The starting design is a 124-residue nanobody (VHH) that lays its three CDR loops across the helices of its target, a crAss001_48 related protein from Limosilactobacillus. All structures and binding effects described here are computed, and none has been measured.

Target sequence: MSNKELLDKIMVEKADLDSKLGRLEKFIRSSKFYDLLLQHRHVLLEQYKAMGSYSVALLERIILVRQEMGVFGNEDNRPSEYVSNTEEK

Starting nanobody: QVQLQESGGGLVQAGGSLRLSCTVSGRTEDVFIMGWFRQAAGKGREFVAAMFWLAGNAYHTDSVKGRFTISKDSAKNTMYLQMNSLKPEDTAVYYCAHKSDATVGYRSVDYDNWGQGTQVTVSS

Predicted complex (target, then binder):
């Protein structure tokens, strides 16, 4: 698989994932989410967090493949993937 | 239209700490990802950290890992950047910004609305 083919595949996968993330986020923000039992609400939030982490990993893969192809971005903007959860209250 | 306002910048000695705040108002239902960027004199805007607004999970650039922590207070619609072990190279104008979709991004062009910025100056 060429770098171009790999890049296209990863970009499609990330676009699909991000679309699902957006739809899931809208559901979690809706009143219908709170009709679910507590355990279901908890697991859906964990699923959302896992999907977010996956999207970050796919973005990092896109960046690496582009660098191998000689397509340079602004290196100062490259994220380090470290997903953490903090809520002060 | 999402409105963002930073505060908490200032002058601090190297090794010190500051906490920046970003208050979110207006169409807060349009906020999916919140991010911090910084711009040193003569440079472009550099990604610092971002969080998924709903779930609170976050990611950072390598240069601030272990020193900066992004967090939020959902009741106040406020995002924070706790900056510890500050270095002179952290001197910059710090901006908060938001994305109106869940597309993870780190480039300034990926973000939709921006605050006015708050100056952080770290003296040696």
């Amino acid at each position: 698989m060429s770098n171009k083919e790999l890049l296209d595949k990863i970009m499609v996968e990330k676009a699909d994932l991000d679309s699902k993330l957006g739809r899931l986020e809208k559901f979690i923000r809706s009143s219908k989410f709170y009709d679910l039992l507590l355990q279901h609400r908890h697991v859906l939030l964990e699923q959302y967090k896992a999907m977010g982490s996956y999207s970050v990993a796919l973005l990092e893969r896109i960046i690496l493949v582009r660098q191998e192809m000689g397509v340079f971005g602004n290196e100062d903007n490259r994220p380090s993937e470290y997903v953490s959860n903090t809520e002060e209250k | 239209q999402v409105q963002l306002q930073e505060s908490g910048g200032g002058l601090v000695q190297a090794g010190g700490s500051l906490r920046l705040s970003c208050t979110v108002s207006g169409r807060t239902e349009d906020v999916f990802i919140m991010g911090w960027f910084r711009q040193a004199a003569g440079k472009g805007r550099e990604f610092v950290a971002a969080m998924f607004w709903l779930a609170g999970n976050a990611y950072h650039t390598d240069s601030v890992k272990g020193r900066f922590t992004i967090s939020k207070d959902s009741a106040k619609n406020t995002m924070y950047l706790q900056m510890n072990s500050l270095k002179p190279e952290d001197t910059a104008v710090y901006y908060c910004a938001h994305k109106s979709d869940a597309t993870v991004g780190y480039r300034s062009v990926d973000y939709d609305n921006w605050g006015q910025g708050t100056q952080v100056t770290v003296s040696s």

Residues are numbered sequentially along each chain, without an antibody scheme. CDR1 meets target Glu25, Lys26 and Arg29. CDR2 covers a largely nonpolar patch that includes target Leu21, Ile28, Tyr48, Gly52 and Val56, while CDR3 reaches from target Lys14 and Asp18 to Leu59 and Ile63. Beyond its helices, the target ends in a long, acidic tail. Each trial alters the baseline, meaning the best design so far, and is compared with it.

Trial 1 makes A58I/Y59L in CDR2, where Ala58 has no stable contact and Tyr59 rests on target Val56. The variant is predicted to bind about as tightly, so the baseline stands. In a shifted pose, Leu59 lies against target Tyr82 and Ile58 grazes target Ser84 and Asn85. One hydrophobic contact seems to substitute for another.

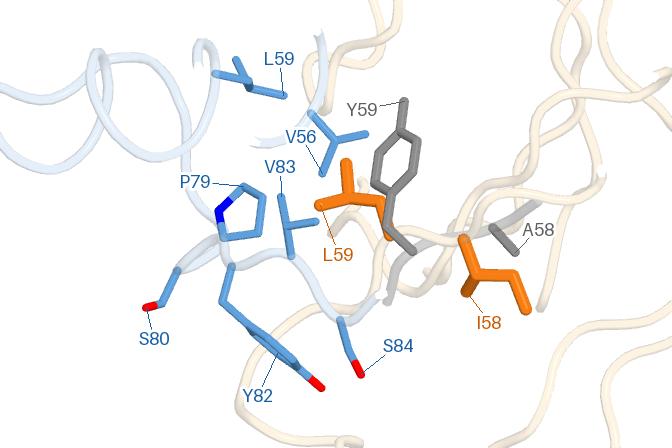
Y59L and A58I, with old side chains in gray, new ones in orange, and target residues including Val56, Tyr82 and Ser84 in blue. Each close-up shows one of several predicted models, with close polar atoms joined by dashes; the description keeps to bonds found in a majority of the models.

Trial 2, V31E/V104Q, replaces two valines whose backbones hydrogen-bond to target Arg29 and Lys14, respectively. Val104 also lies against target Ser55 and Val56. This design is predicted to bind far more weakly, and it cannot be placed reliably on the target. Burying a polar amide beside target Val56 may be costly, although the added glutamate could also contribute.

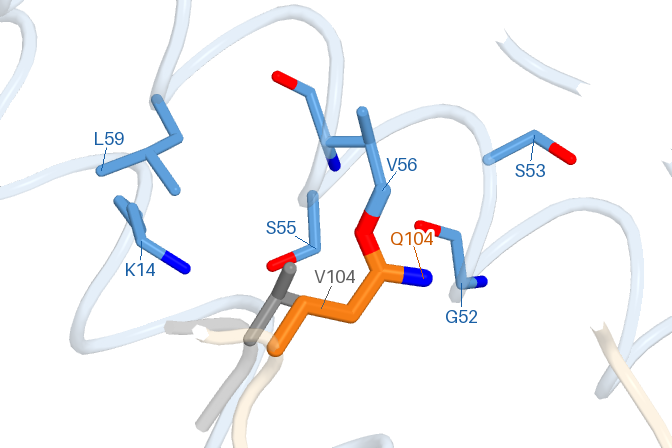
V104Q near target Lys14, Ser55 and Val56.

Trial 3 introduces F52L/V104I. Binder Phe52 touches target Leu21, Tyr48 and Gly52, and Val104 sits on target Ser55 and Val56. Predicted to bind more tightly, the variant becomes the baseline. Leu52 retains target Leu21 and Gly52, while Ile104 keeps target Val56 and the backbone bond to Lys14. No added contact explains the gain, which may reflect a better fit of either aliphatic side chain.

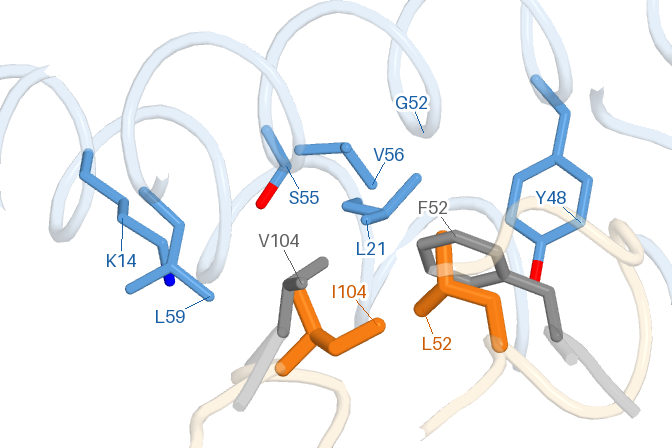
V104I and F52L among target Lys14, Leu21, Tyr48, Gly52 and Val56.

Trial 4 tests A55N/N57I. Ala55 contacts target Tyr48 and Lys49, while Asn57 rests on target Gly52 and hydrogen-bonds to Ser53 and the Lys49 backbone. Predicted binding is essentially unchanged, and neither change is kept. The pose shifts, with Asn55 on target Tyr48, Ile57 on target Lys49 and Gly52, and binder Leu52 now reaching Tyr48. Nonpolar packing may offset the lost hydrogen bonds.

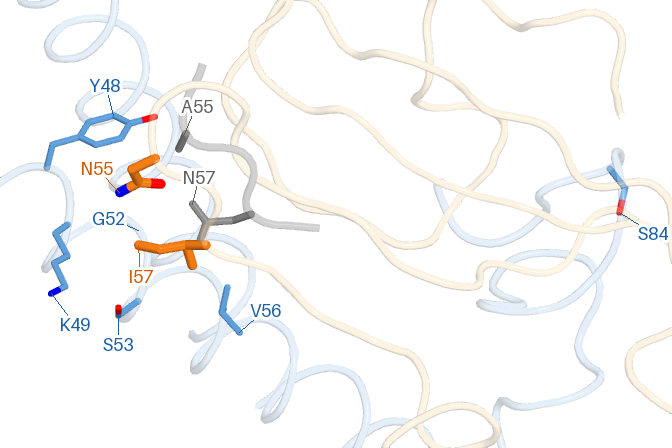
N57I and A55N beside target Tyr48, Lys49, Gly52 and Ser53.

Trial 5, L54F/N57H, puts rings in place of that same asparagine and of Leu54, which nestles among target Glu25, Ile28 and Tyr48. The pair is predicted to bind more weakly. Phe54 touches target Ile28 and Arg29, and His57 keeps the bond to target Lys49 and reaches Tyr82 but loses Ser53. Binder Leu52 also leaves target Leu21 and Gly52, suggesting that the bulkier rings disturb how CDR2 sits.

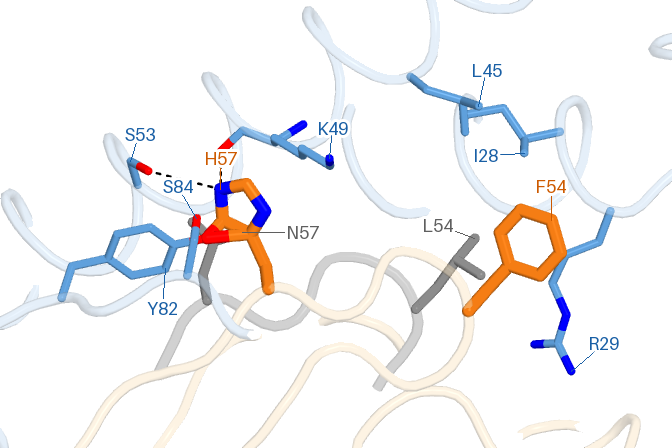
N57H and L54F with target Ile28, Arg29, Lys49 and Tyr82.

Trial 6 combines V31I/Y106F. Val31 bonds through its backbone to target Arg29, while Tyr106 contacts target Leu59, Ile63 and Phe72 and hydrogen-bonds to Arg66. The result is predicted to bind more tightly, and both changes carry forward. Ile31 keeps the backbone bond. In a shifted pose, Phe106 lies among target Val56, Leu59 and Pro79, with a backbone bond to Asn77, and framework Arg19 gains a salt bridge to target Glu88. Losing the hydroxyl may let the ring settle between helix and tail, though the two changes are not tested separately.

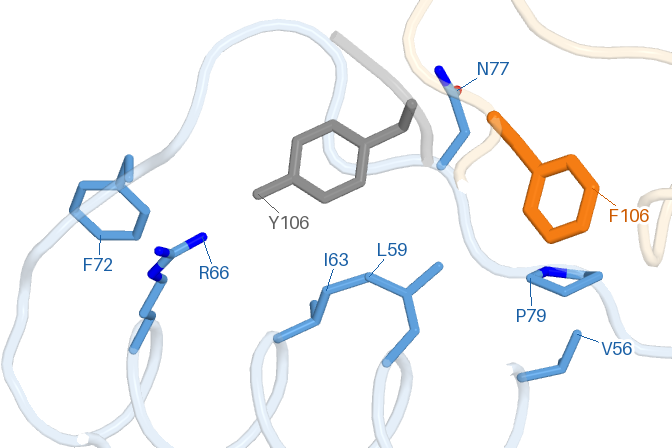
Y106F with target Val56, Leu59, Arg66, Asn77 and Pro79.

Trial 7 makes L54V/S108A. Leu54 still touches target Glu25, Ile28 and Tyr48, whereas Ser108 has no lasting partner. The variant is predicted to bind more weakly. Val54 meets target Glu25 and Arg29 but neither Ile28 nor Tyr48, and Ala108 remains unengaged. Binder Ala58 and Tyr59 each lose a hydrogen bond to the target backbone. Valine may be too short to seat CDR2 as leucine does.

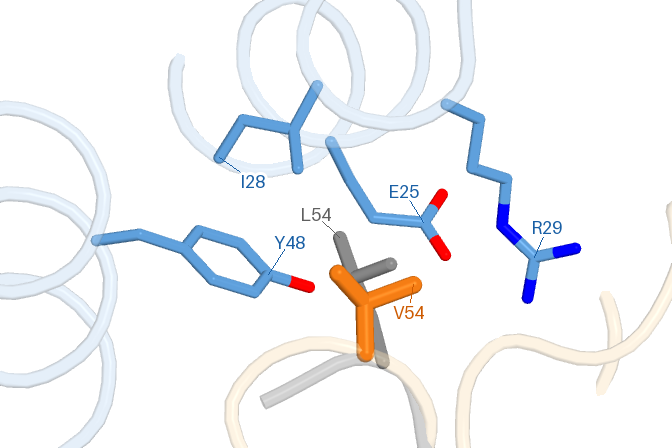
L54V beside target Glu25, Ile28, Arg29 and Tyr48.

In trial 8, the changes are A58P/I104S. Ala58 now pairs backbone to backbone with target Val83. Ile104 covers target Leu21, Gly52 and Ser55, and its backbone bonds to target Lys14 and Asp18. The nanobody is predicted to bind much more weakly, with no dependable pose. Proline lacks the amide hydrogen that backbone pairing can require, and serine removes most of a hydrophobic anchor, so either could be responsible.

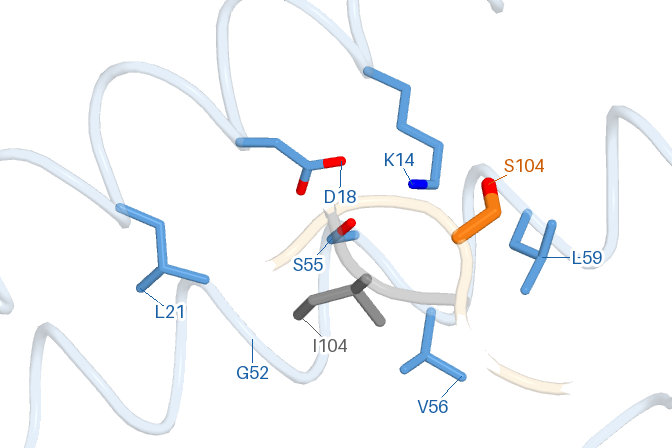
I104S laid onto the baseline pose, near target Lys14, Asp18, Leu21 and Ser55.

Trial 9 applies F106S/V109R to CDR3. Phe106 lies on target Val56, Leu59 and Pro79, and Val109 only brushes target Glu75. Together they yield a design predicted to bind more weakly. The pose shifts and Ser106 makes no stable contact, while Arg109 reaches target Glu87. Backbone bonds to target Val83 and Thr86 disappear, consistent with the ring helping to hold the tail in place.

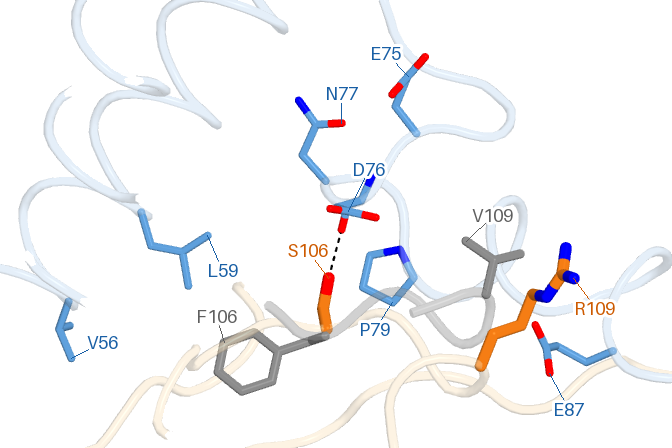
F106S and V109R with target Val56, Leu59, Pro79 and Glu87.

Trial 10, L54N/T103D, alters the leucine on target Glu25, Ile28 and Tyr48 and a threonine that skims target Lys14 and Asp18. It is predicted to bind more weakly. In a different pose, Asn54 hydrogen-bonds to target Glu25 and keeps Tyr48 but loses Ile28. Asp103 forms a salt bridge with target Lys14 yet sits close to the negative Asp18. Repulsion and the cost of desolvating polar groups probably outweigh the new bonds.

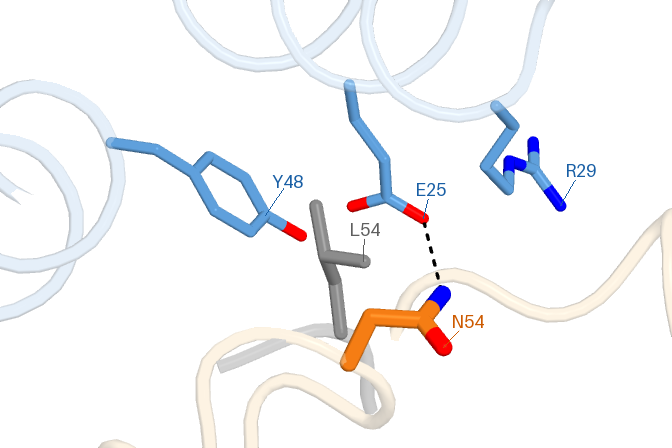
L54N near target Glu25, Arg29 and Tyr48, with the old binder laid onto the new pose.

Trial 11 makes E29G/L54V. Binder Glu29 has a backbone bond to target Arg29, and Leu54 occupies its site by target Ile28 and Tyr48. The variant is predicted to bind far more weakly, and its placement is uncertain. The drop exceeds that of trial 7, which shares Val54, so glycine may add a penalty by loosening CDR1.

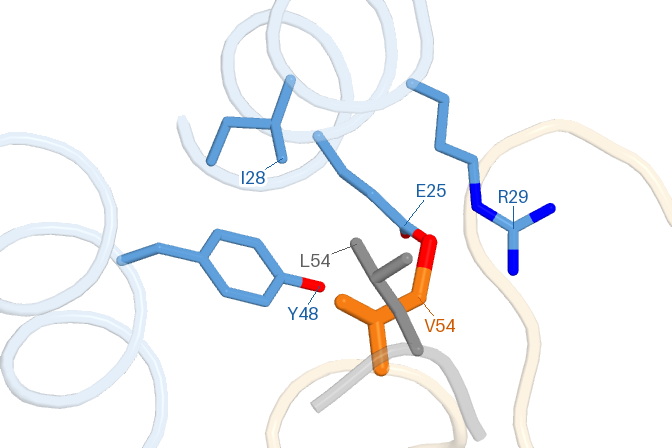
L54V with target Glu25, Ile28, Arg29 and Tyr48.

Trial 12 introduces L52W/I104Y, where Leu52 touches target Tyr48 and Ile104 covers target Leu21, Gly52 and Ser55. With these aromatics, the nanobody is predicted to bind much more weakly. No trustworthy pose emerges, and one or both rings may be too large for the space against the helices.

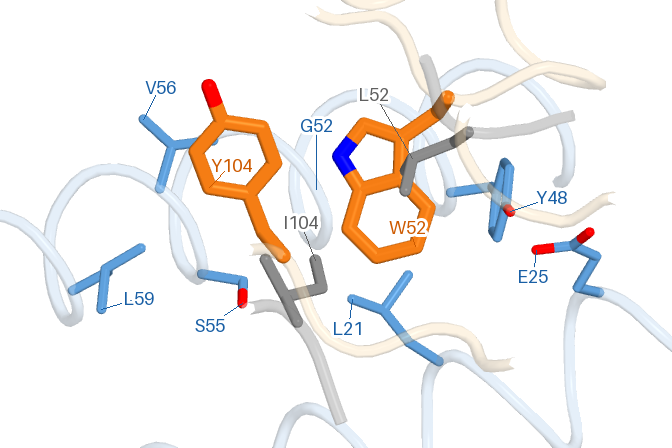
I104Y and L52W among target Leu21, Tyr48, Gly52 and Ser55.

Trial 13, A102T/I104Y, replaces the same isoleucine along with Ala102, which lightly touches target Asp18 and Gly22. This variant too is predicted to bind far more weakly and lacks a reliable pose. Tyr104 is common to both trials, making crowding there the simplest explanation, although it is never tested alone.

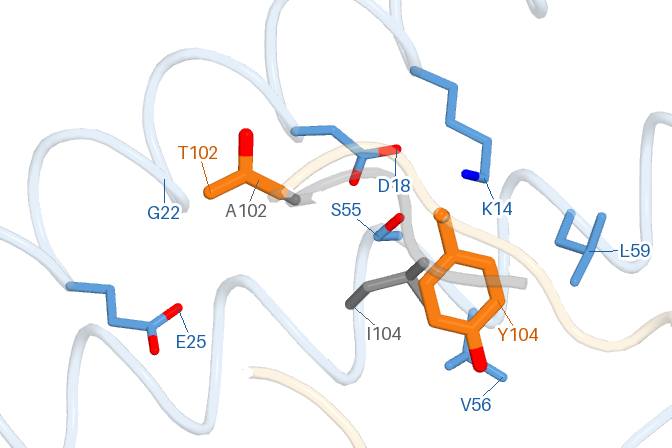
I104Y and A102T laid onto the baseline pose, near target Asp18, Gly22 and Ser55.

Trial 14 tests A58W/R107N. Ala58 pairs with the backbone of target Val83, and Arg107 leans on target Glu75. The design is predicted to bind more weakly. Trp58 preserves the pairing and adds packing against Val83, but Asn107 finds no steady partner, and framework Arg19 and Ser71 lose their bonds to target Glu88. The indole may displace the acidic tail, or removing a positive charge may lessen its attraction.

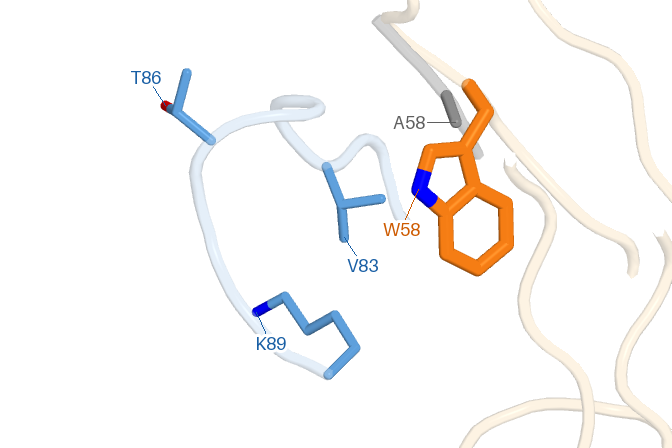
A58W beside target Val83, Thr86 and Lys89.

Trial 15 combines D30Y/A55D. Asp30 has no persistent contact, while Ala55 sits against target Tyr48 and Lys49. The combination is predicted to bind far more weakly, leaving no well-defined complex. Asparagine at binder position 55 is tolerated in trial 4, so a buried charge is a likelier problem than size, though Tyr30 may share the blame.

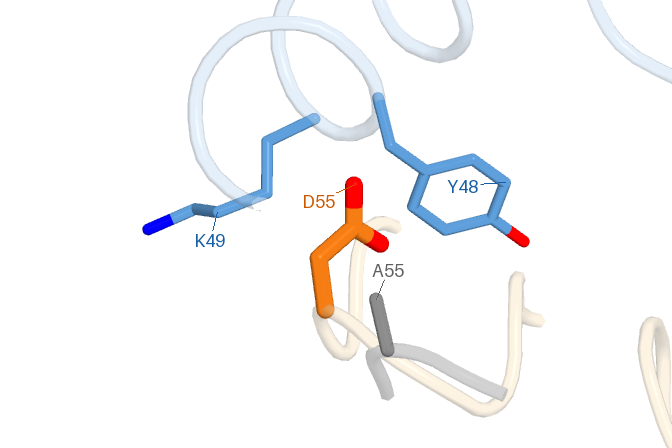
A55D next to target Tyr48 and Lys49.

Trial 16, F32I/Y59D, replaces two aromatics. Phe32 contacts target Leu21 and Glu25, while Tyr59 lies on target Val56 and Tyr82 and hydrogen-bonds to Ser53. The variant is predicted to bind much more weakly and cannot be positioned with confidence. A carboxylate probably suits the hydrophobic surroundings of position 59 poorly, and losing the CDR1 ring may compound the effect.

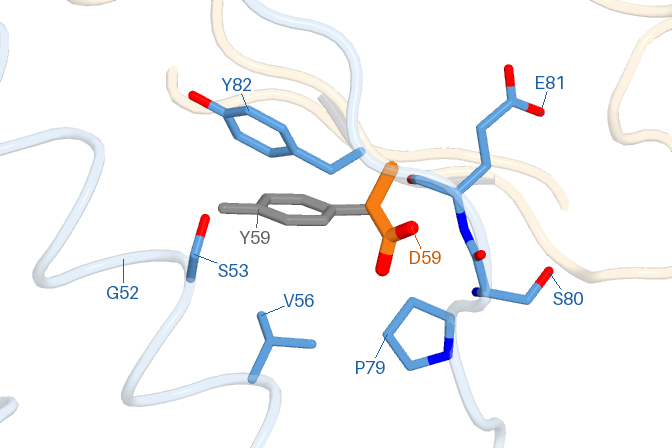
Y59D laid onto the baseline pose, near target Ser53, Val56 and Tyr82.

Trial 17 makes Y59W/T103S, changing that tyrosine on target Ser53, Val56 and Tyr82 and the threonine bordering target Lys14 and Asp18. The new design is predicted to bind more tightly and becomes the baseline. Trp59 gives up the Ser53 bonds but spans target Gly52, Val56, Pro79 and Tyr82, while Ser103 just grazes target Asp18. Broader packing across helix and tail is a plausible reason, although serine's share is unknown.

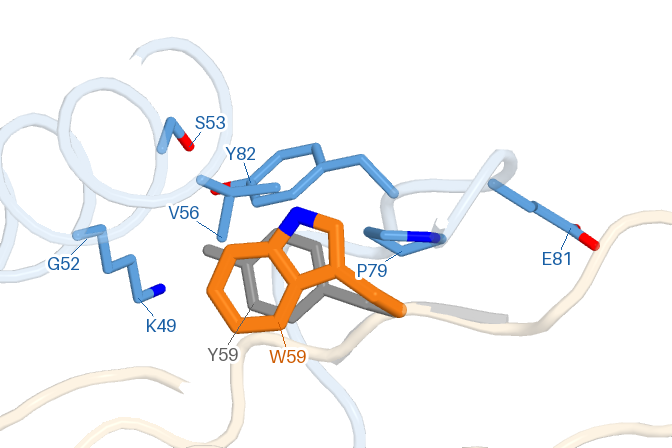
Y59W among target Gly52, Val56, Pro79 and Tyr82.

Trial 18 introduces L54M/G105R. Leu54 contacts target Glu25, Ile28 and Tyr48, and Gly105 scarcely reaches target Leu59. The variant is predicted to bind about as tightly as the baseline and is not adopted. Met54 lies on target Glu25 and Arg29, and Arg105 forms a salt bridge with target Asp76. Flexible, nonpolar methionine may be an adequate substitute, or the bridge may make up for lost packing.

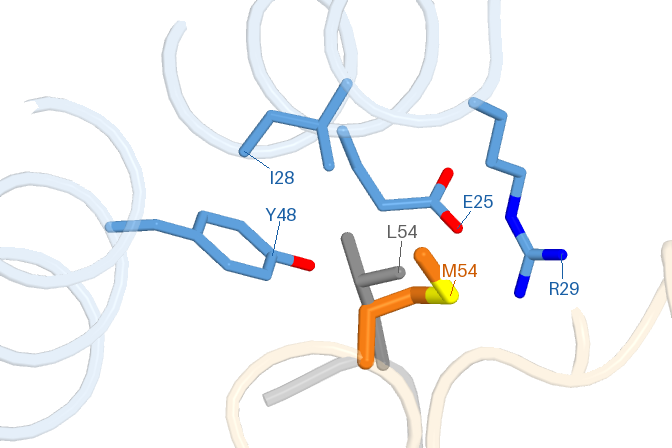
L54M beside target Glu25, Ile28, Arg29 and Tyr48.

Trial 19 applies I31V/A102F. Ile31 has a backbone bond to target Arg29, and Ala102 makes only glancing contact with target Asp18, Leu21 and Gly22. The variant is predicted to bind more tightly, and both changes are kept. Val31 retains the bond, Phe102 lies across target Gly22, Glu25 and Lys26, and binder Leu54 adds contact with target Arg29. Glycine leaves a hollow on a helix surface, which the new ring plausibly fills, though the return to valine may also matter.

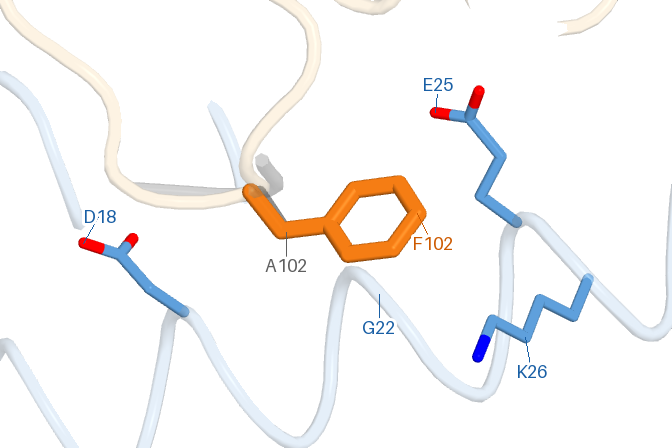
A102F with target Asp18, Gly22, Glu25 and Lys26.

The design from trial 19 is the best overall and is predicted to bind far more tightly than the start. It carries F52L/Y59W/A102F/T103S/V104I/Y106F, and its interface is modelled with confidence.

Final nanobody: QVQLQESGGGLVQAGGSLRLSCTVSGRTEDVFIMGWFRQAAGKGREFVAAMLWLAGNAWHTDSVKGRFTISKDSAKNTMYLQMNSLKPEDTAVYYCAHKSDFSIGFRSVDYDNWGQGTQVTVSS

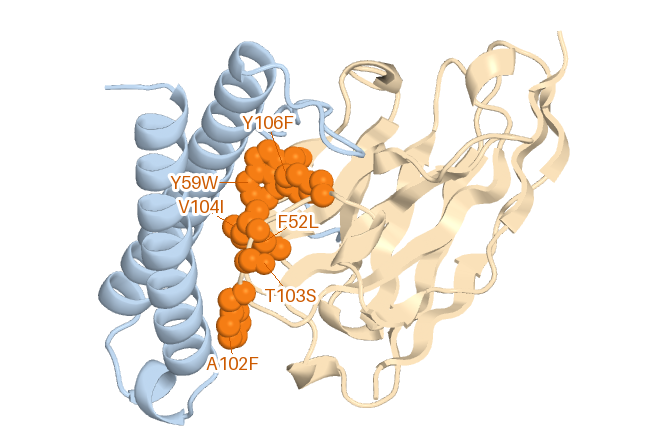
The whole final complex, with the target in pale blue, the binder in pale orange and side chains that differ from the start as orange spheres.

The predictions favor a binder that covers the target's helices with well-fitted hydrophobic side chains while also holding its tail. Because changes come in pairs, the preferences at single positions are inferences. Aromatics are favored at three binder sites: tryptophan at 59 and phenylalanine at 106, both bridging target Val56 and Pro79, and phenylalanine at 102 over target Gly22. Medium aliphatic residues suit three others: leucine at 52 against target Tyr48, leucine or perhaps methionine at 54 beside target Glu25, and isoleucine at 104 against target Leu21, Gly52 and Ser55. Small alanines serve at binder positions 55 and 58.

Polar contacts surround this core. The backbones of binder Val31 and Ile104 bond to the helices, while Arg107 and Ser108 meet target Glu75, and framework residues including Arg19, His60, Ser71 and Lys72 hold the tail at target Ser80 and Thr86 to Glu88. The predictions disfavor designs with glutamine, serine or tyrosine at binder position 104, valine, asparagine or phenylalanine at 54, aspartate at 55 or 59, proline or tryptophan at 58, or serine at 106. Trading hydrophobic packing for a new hydrogen bond or salt bridge brings no predicted gain.